Target, a bacterial DUF2249 domain-containing protein: MQTYAKVINVPDFPPKEKHPTIFNGFDELASGEMMMIVNDHDPRPLLYQFMLERPEQFSWEYLEEGPETWKVAISKK

Starting binder, a nanobody (VHH): QVQLVESGGALVQPGGSLRLSCAASGFTLVPMIVRWYRQAPGKEREWVAGMIMKVDFTSYEDSVKGRFTISRDDARNTVYLQMNSLKPEDTAVYYCNVKKKRNYWGQGTQVTVSS

Co-folded model of the target and the binder:
């Protein structure tokens, strides 16, 4: 059974708050926990930010790939 | 043999500019992820900026955003960090990093921003 420690609906946040909200949420995860990101477009740029800023600390799985709703599970290693 | 070499560090006045280079030998940067870090005396090494070379995506730490810019010259197998509007708090040894199976680091290049 998949349970998410956090669910973040990214469109709910102003642009300046998106990165800190997501990354603070990730940093608060315990090892082995996961969070879900819900977005209205492909969050691929967020994947790239994780690859640059949290190398080797996460895994990324698309749960839903649009066209209107995109969902990604981000797990903390 | 794999090697990263940073260069371009110097003493510069506040408000000045520098361009750092990270030149790779023994492997090609283009499929890699290149990160710039810096370490001031007595502080931990901190991430400054990075580029995912394959998709030409860049990102910057908030305190340098708008002042620092990563660029590349694939023919020279080199990544650059253009640093503008330099401040005393930018004083540090700057390192480039590439991760394959393990982390590769250069020896670092000293940037000093002082009157």
């Amino acid at each position: 059974m998949q349970t998410y420690a956090k669910v973040i609906n990214v469109p709910d946040f102003p642009p300046k708050e998106k990165h800190p909200t997501i990354f603070n949420g990730f940093d608060e995860l315990a090892s082995g926990e996961m969070m879900m990101i819900v977005n209205d477009h492909d969050p691929r740029p967020l994947l790239y930010q994780f690859m640059l800023e949290r190398p080797e600390q996460f895994s990324w799985e698309y749960l839903e790939e649009g066209p209107e709703t995109w969902k990604v599970a981000i797990s903390k290693k | 043999q794999v090697q990263l070499v940073e260069s371009g560090g110097a003493l510069v006045q506040p408000g000045g500019s520098l361009r750092l280079s990270c030149a790779a030998s023994g492997f090609t940067l283009v499929p890699m992820i290149v990160r710039w870090y810096r370490q001031a005396p007595g502080k931990e090494r901190e991430w400054v900026a990075g580029m995912i070379m394959k998709v030409d995506f860049t990102s910057y730490e908030d305190s340098v955003k708008g002042r620092f810019t990563i660029s590349r010259d694939d023919a020279r197998n080199t990544v650059y960090l253009q640093m503008n509007s330099l401040k005393p708090e930018d004083t540090a040894v700057y390192y480039c990093n590439v991760k394959k199976k393990r982390n590769y680091w250069g020896q670092g290049t000293q940037v000093t921003v002082s009157s």

The site is a helical stretch of the target, presenting P45, Y48, Q49, M51, L52 and E53, followed by loop residues P55 and E56. Numbering runs sequentially along each chain and follows no antibody scheme. Every structure and binding outcome here comes from computation, not from experiment.

In the starting binder, CDR2 covers the helix: F57 lies against target P45, Y48, Q49 and L52, I52 against Y48, M51 and L52, and V55 against Y48. Framework W47 meets target L52 and E53. R35 of CDR1 hydrogen-bonds to the backbone of target M51 and L52 and rests on P55, while K99 of CDR3 forms a salt bridge with target E56. All replacements are in the binder, and each variant is compared with the current lead, initially this starting design.

G50P+I52T+V55Q scores far below the current lead. No reliable pose emerges, so the new contacts are unknown. Binder I52 and V55 both offer hydrocarbon to target Y48, and polar replacements probably suit that surface less well. Proline may also strain the backbone at position 50.

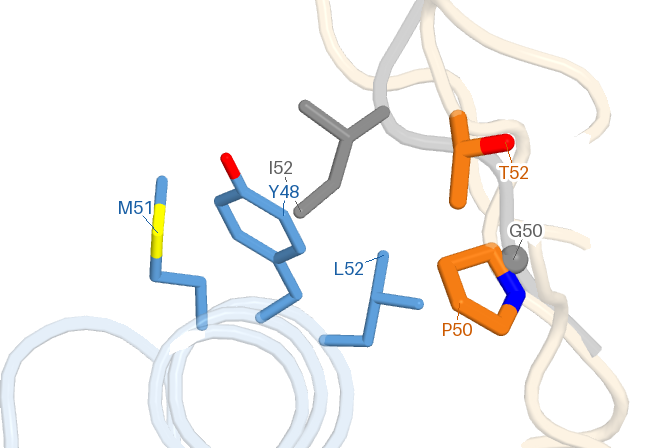
I52T and G50P laid onto the earlier design's pose near target Y48, M51 and L52, with old side chains gray, new ones orange and target residues blue. In every panel, a dashed line is a polar contact in that particular model; only those that persist from model to model count as bonds in the text.

I52L+F57V is predicted to impair binding severely, and the model cannot place the binder with confidence. Both positions stay hydrophobic, which suggests that shape matters too: leucine branches differently from isoleucine, and valine lacks the reach of binder F57's ring.

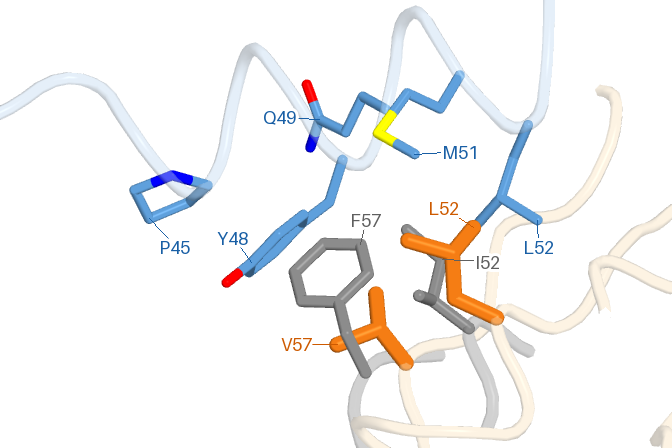
I52L and F57V beside target P45, Y48, Q49, M51 and L52.

With M51W+F57H+K99R, predicted affinity decreases sharply and the pose becomes uncertain. Histidine keeps a ring over the helix, but a smaller, more polar one. Arginine preserves the charge facing target E56, while tryptophan adds bulk where binder M51 only grazes target L52. Their effects cannot be separated.

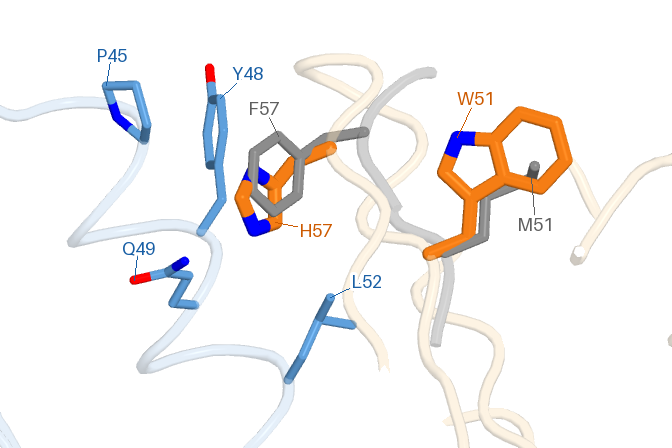
F57H and M51W laid onto the earlier pose near target P45, Y48, Q49 and L52.

The predicted effect of I33L+R35S+F57I is strongly negative, with no dependable complex. Binder I33 makes only marginal contact, but serine is probably too short to reach the target backbone as R35 does, and isoleucine lacks the flat face of F57.

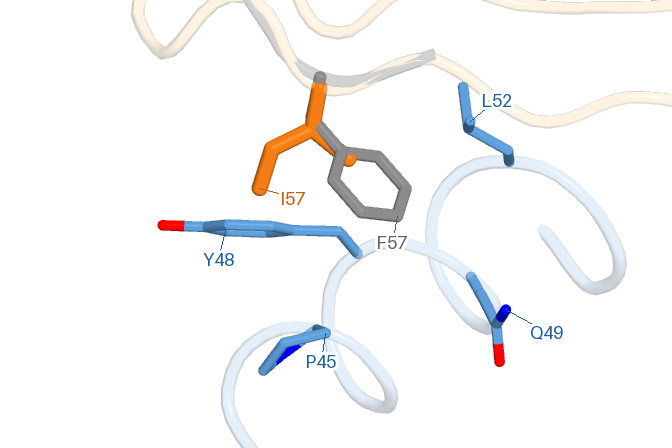
F57I laid onto the earlier pose beside target P45, Y48, Q49 and L52.

G50K+M51F+V55I is predicted to destabilize the complex greatly, leaving its arrangement unresolved. Binder G50 brushes target L52 despite having no side chain, so a long, charged lysine may have little room there. The other two replacements add bulk as well.

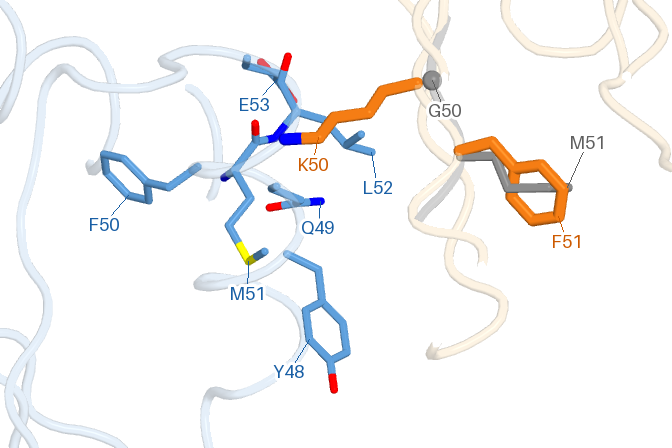
G50K and M51F laid onto the earlier pose along target Y48 to E53.

I33T+S59T scores far below the current lead and yields no trustworthy pose. Binder I33 only skims target M51 and L52, and binder S59 skims Q49, L52 and E53. Such light contacts do not explain so large a loss.

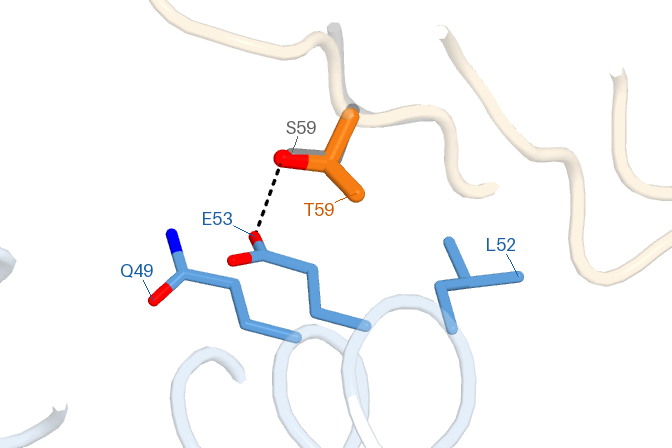
S59T beside target Q49, L52 and E53.

For R35G+I52F+S59N, predicted affinity decreases steeply, and no clear binding mode remains. Glycine removes the side chain that hydrogen-bonds to the target backbone, while phenylalanine may crowd the space binder I52 fills against the helix. Either could be enough.

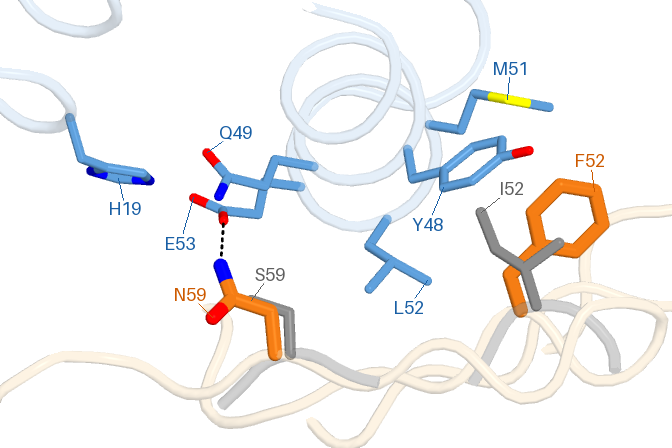
I52F and S59N with target H19, Y48, Q49, M51, L52 and E53.

I52V+K99Q is predicted to improve binding and becomes the current lead. The smaller binder V52 keeps only target L52 as a packing partner. Binder Q99 gives up the salt bridge and merely grazes target P55, but binder N103 gains a hydrogen bond to E56. Exposed salt bridges often contribute little because the charges must shed water, which may make this trade affordable. Neither replacement can be credited alone.

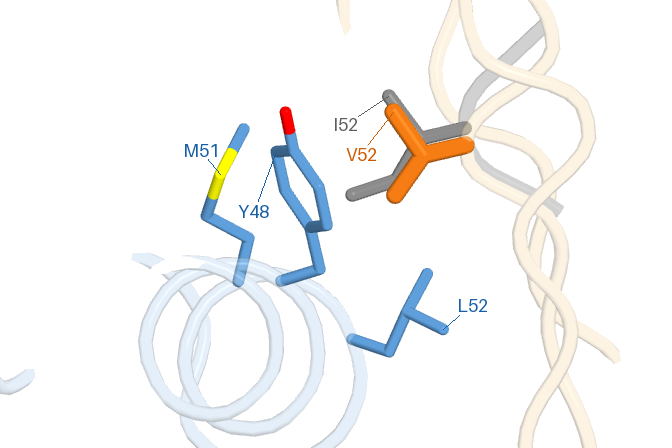
I52V beside target Y48, M51 and L52.

V34I+G50A is predicted to impair binding heavily, and the pose loses its definition. Each replacement adds just one carbon to a binder residue at the fringe of target L52. The fit may be very tight here, or the binder's own fold may depend on these residues.

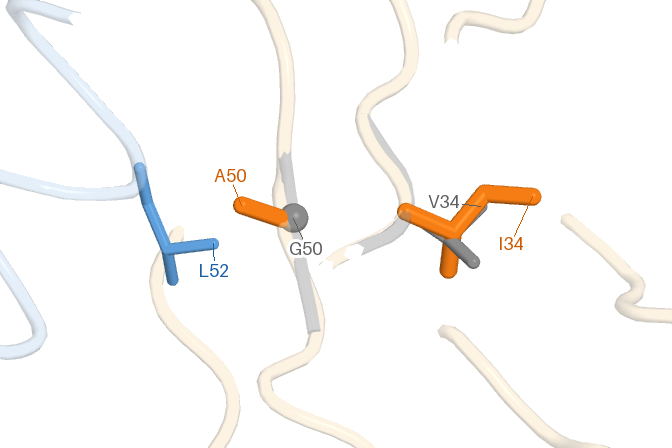
G50A and V34I laid onto the earlier pose near target L52.

I33T+V34T+S59D scores about level with the current lead, which stays in place. Binder T33 loosens the packing on target M51, while binder V52 picks up contact with that residue. In the current lead, binder S59 hydrogen-bonds to target E53; aspartate instead sets two negative charges close together. These changes may offset one another, or each may matter little.

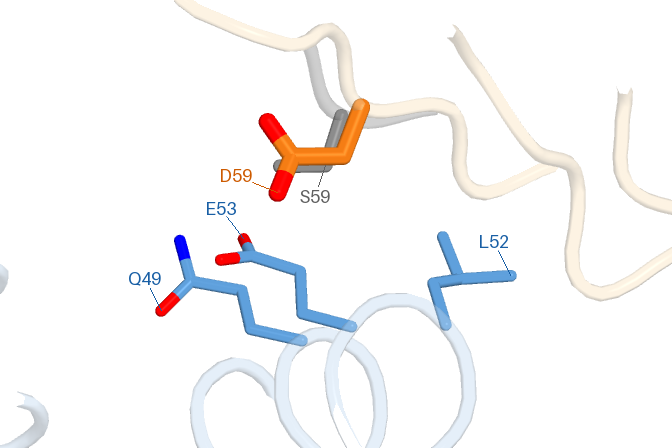
S59D beside target Q49, L52 and E53.

The predicted effect of F57I+N103R is heavily negative, and the binder finds no convincing placement. Arginine could in principle pair with target E56, as the hydrogen bond of binder N103 does. Losing F57's broad contact with the helix is the likelier cause, though it is not isolated.

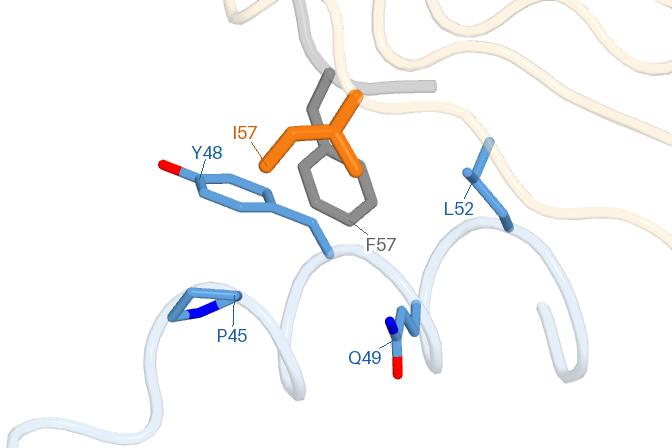
F57I with target P45, Y48, Q49 and L52.

I33M+G50Y+N103K is predicted to destabilize the complex severely, with no reliable pose to inspect. The replacements alter binder contacts with target M51, L52 and E56 at once. Tyrosine in place of glycine is the most drastic and plausibly collides with the helix.

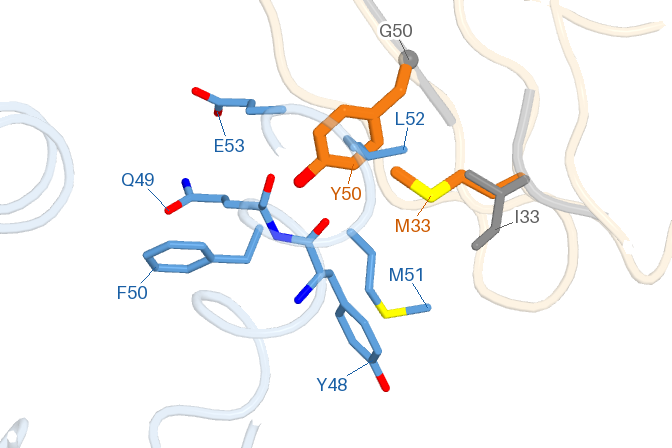
I33M and G50Y laid onto the earlier pose along target Y48 to E53.

I33F+S59L scores below the current lead, and its pose is uncertain. Leucine cannot supply binder S59's hydrogen bond to target E53, and phenylalanine may be too large where binder I33 meets target M51.

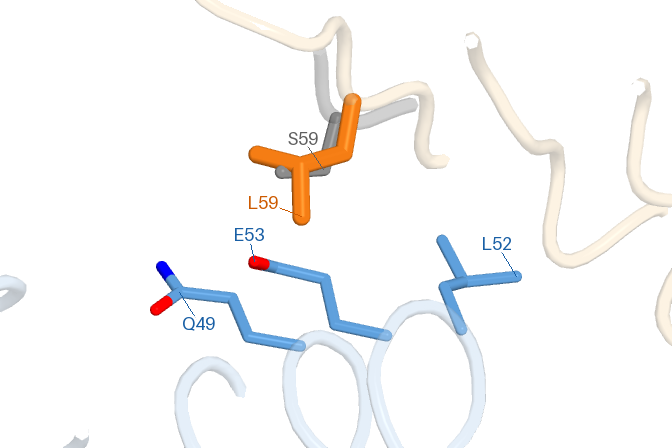
S59L near target Q49, L52 and E53.

With M53L+N103I, predicted affinity increases greatly, making this the current lead. Binder position 53 has no lasting target contact before or after. Binder I103 trades the hydrogen bond to target E56 for packing against it, and the bond from binder S59 to target E53 disappears too. Glutamate has a hydrocarbon stem that a nonpolar neighbor can cover, which may explain the gain, although M53L could help indirectly by shaping CDR2.

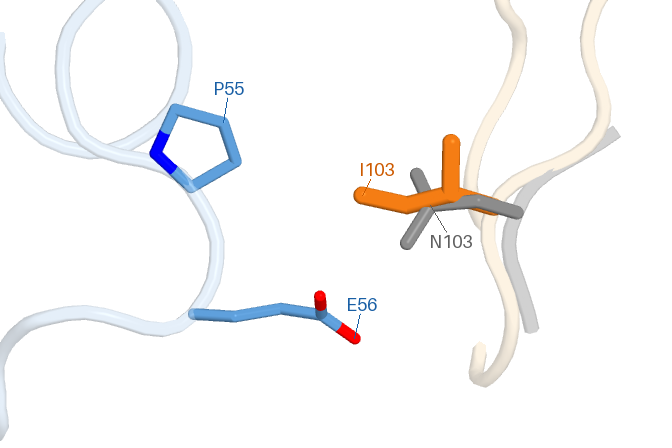
N103I beside target P55 and E56.

G50L+V52R+Q99D is predicted to impair binding drastically, leaving no credible pose. Arginine brings a charge to where binder V52 now packs against target Y48 and L52, aspartate puts a negative charge near target E56, and leucine fills the space left by binder G50. All three are plausible liabilities.

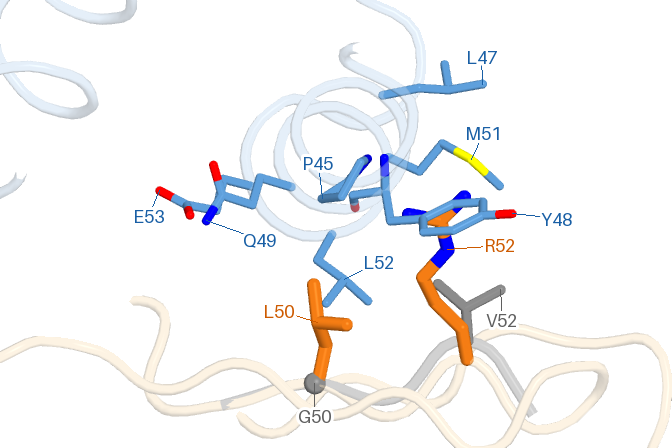
V52R and G50L laid onto the earlier pose near target P45, Y48, M51 and L52.

R35K+V55Y+F57L scores far below the current lead, and the complex is poorly defined. Lysine keeps the charge of binder R35 but lacks its flat guanidinium group, which can donate several hydrogen bonds. Tyrosine and leucine meanwhile reshape the surface that meets target Y48.

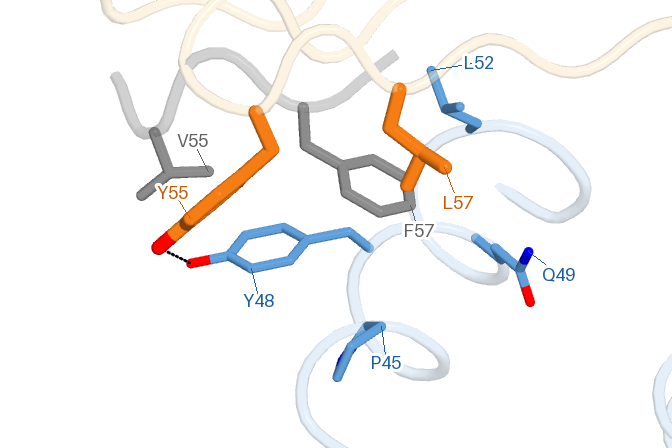
F57L and V55Y beside target P45, Y48, Q49 and L52.

Predicted affinity decreases markedly for R35M+M51W, again without a dependable pose. Methionine could mimic arginine's packing on target L52 and P55, but not its hydrogen bonds to the backbone. Tryptophan at binder position 51 may add strain of its own.

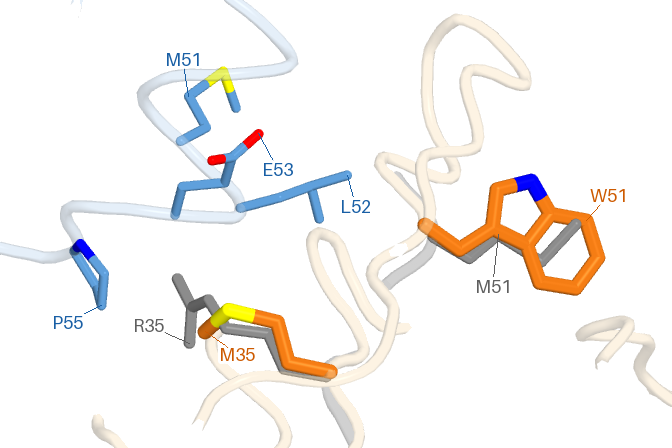
R35M and M51W laid onto the earlier pose near target M51, L52, E53 and P55.

P31N+M32A+K101G is predicted to stabilize the complex and takes over as the current lead. Binder positions 31 and 32 have no steady target contact in either form, and glycine removes binder K101's faint touch on target E56. Contacts do not account for the gain; altered loop shape or flexibility is one possibility.

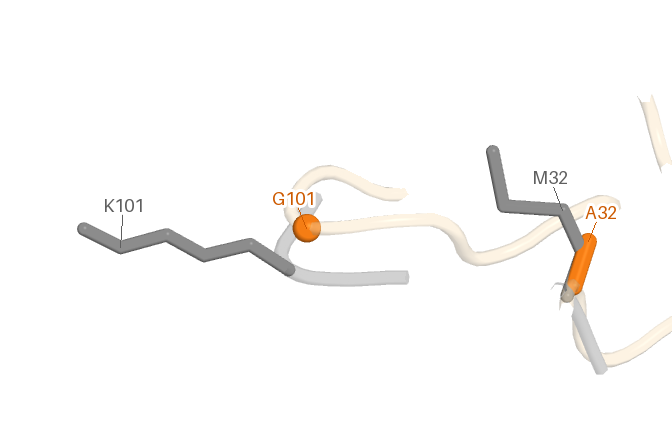
K101G and M32A, with no target residue close enough to be drawn.

The predicted effect of Q99K+I103N, which restores two starting residues, is negative. Binder K99 regains its salt bridge with target E56, but N103 hardly reaches that residue, and binder R35 loses its hydrogen bond to the backbone of target L52. The salt bridge apparently does not make up for the lost packing and backbone bond.

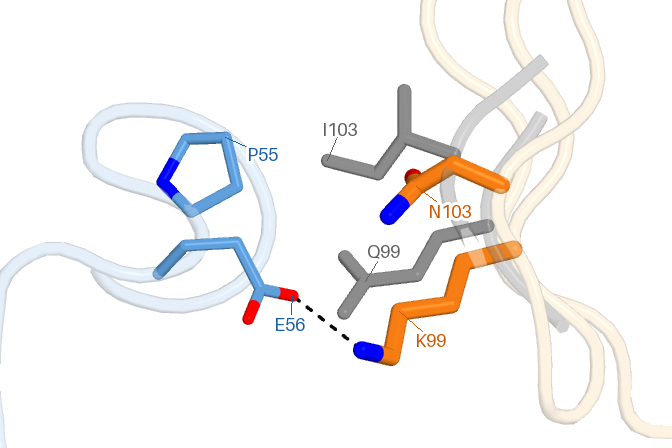
Q99K and I103N beside target P55 and E56.

The best design overall carries P31N+M32A+I52V+M53L+K99Q+K101G+N103I. It scores far above the starting binder, and its modelled interface is confident.

Final sequence: QVQLVESGGALVQPGGSLRLSCAASGFTLVNAIVRWYRQAPGKEREWVAGMVLKVDFTSYEDSVKGRFTISRDDARNTVYLQMNSLKPEDTAVYYCNVQKGRIYWGQGTQVTVSS

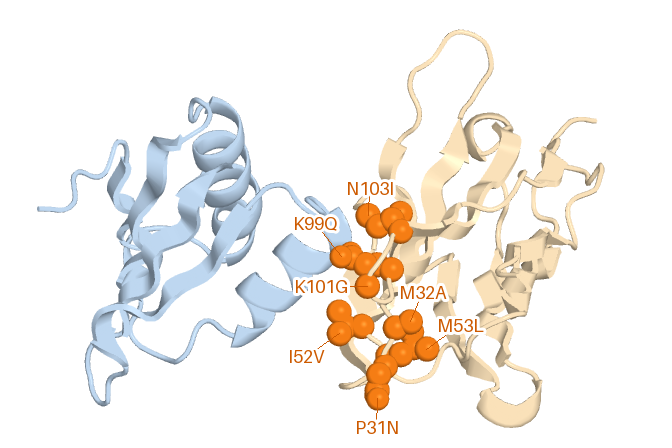
The whole final complex, with the target pale blue, the binder pale orange and side chains that differ from the start shown as orange spheres.

The predictions favor a closely fitted, largely nonpolar cover for the target helix. Binder F57 supplies an aromatic face across target P45, Y48, Q49 and L52, while compact V52, V55 and I33 pack on target L52, Y48 and M51, respectively. Binder R35 hydrogen-bonds to the backbone of target M51 and L52, and binder W47 adds packing and another backbone bond at L52. At target E56, the predictions favor nonpolar I103 with neutral Q99 over the original lysine salt bridge and asparagine.

They argue against replacing binder R35 or F57, giving binder G50 a side chain, or putting bulky or polar residues at binder positions 52 and 55. Every variant that does so scores far lower, though each carries more than one replacement, so these cautions remain inferences from combined changes.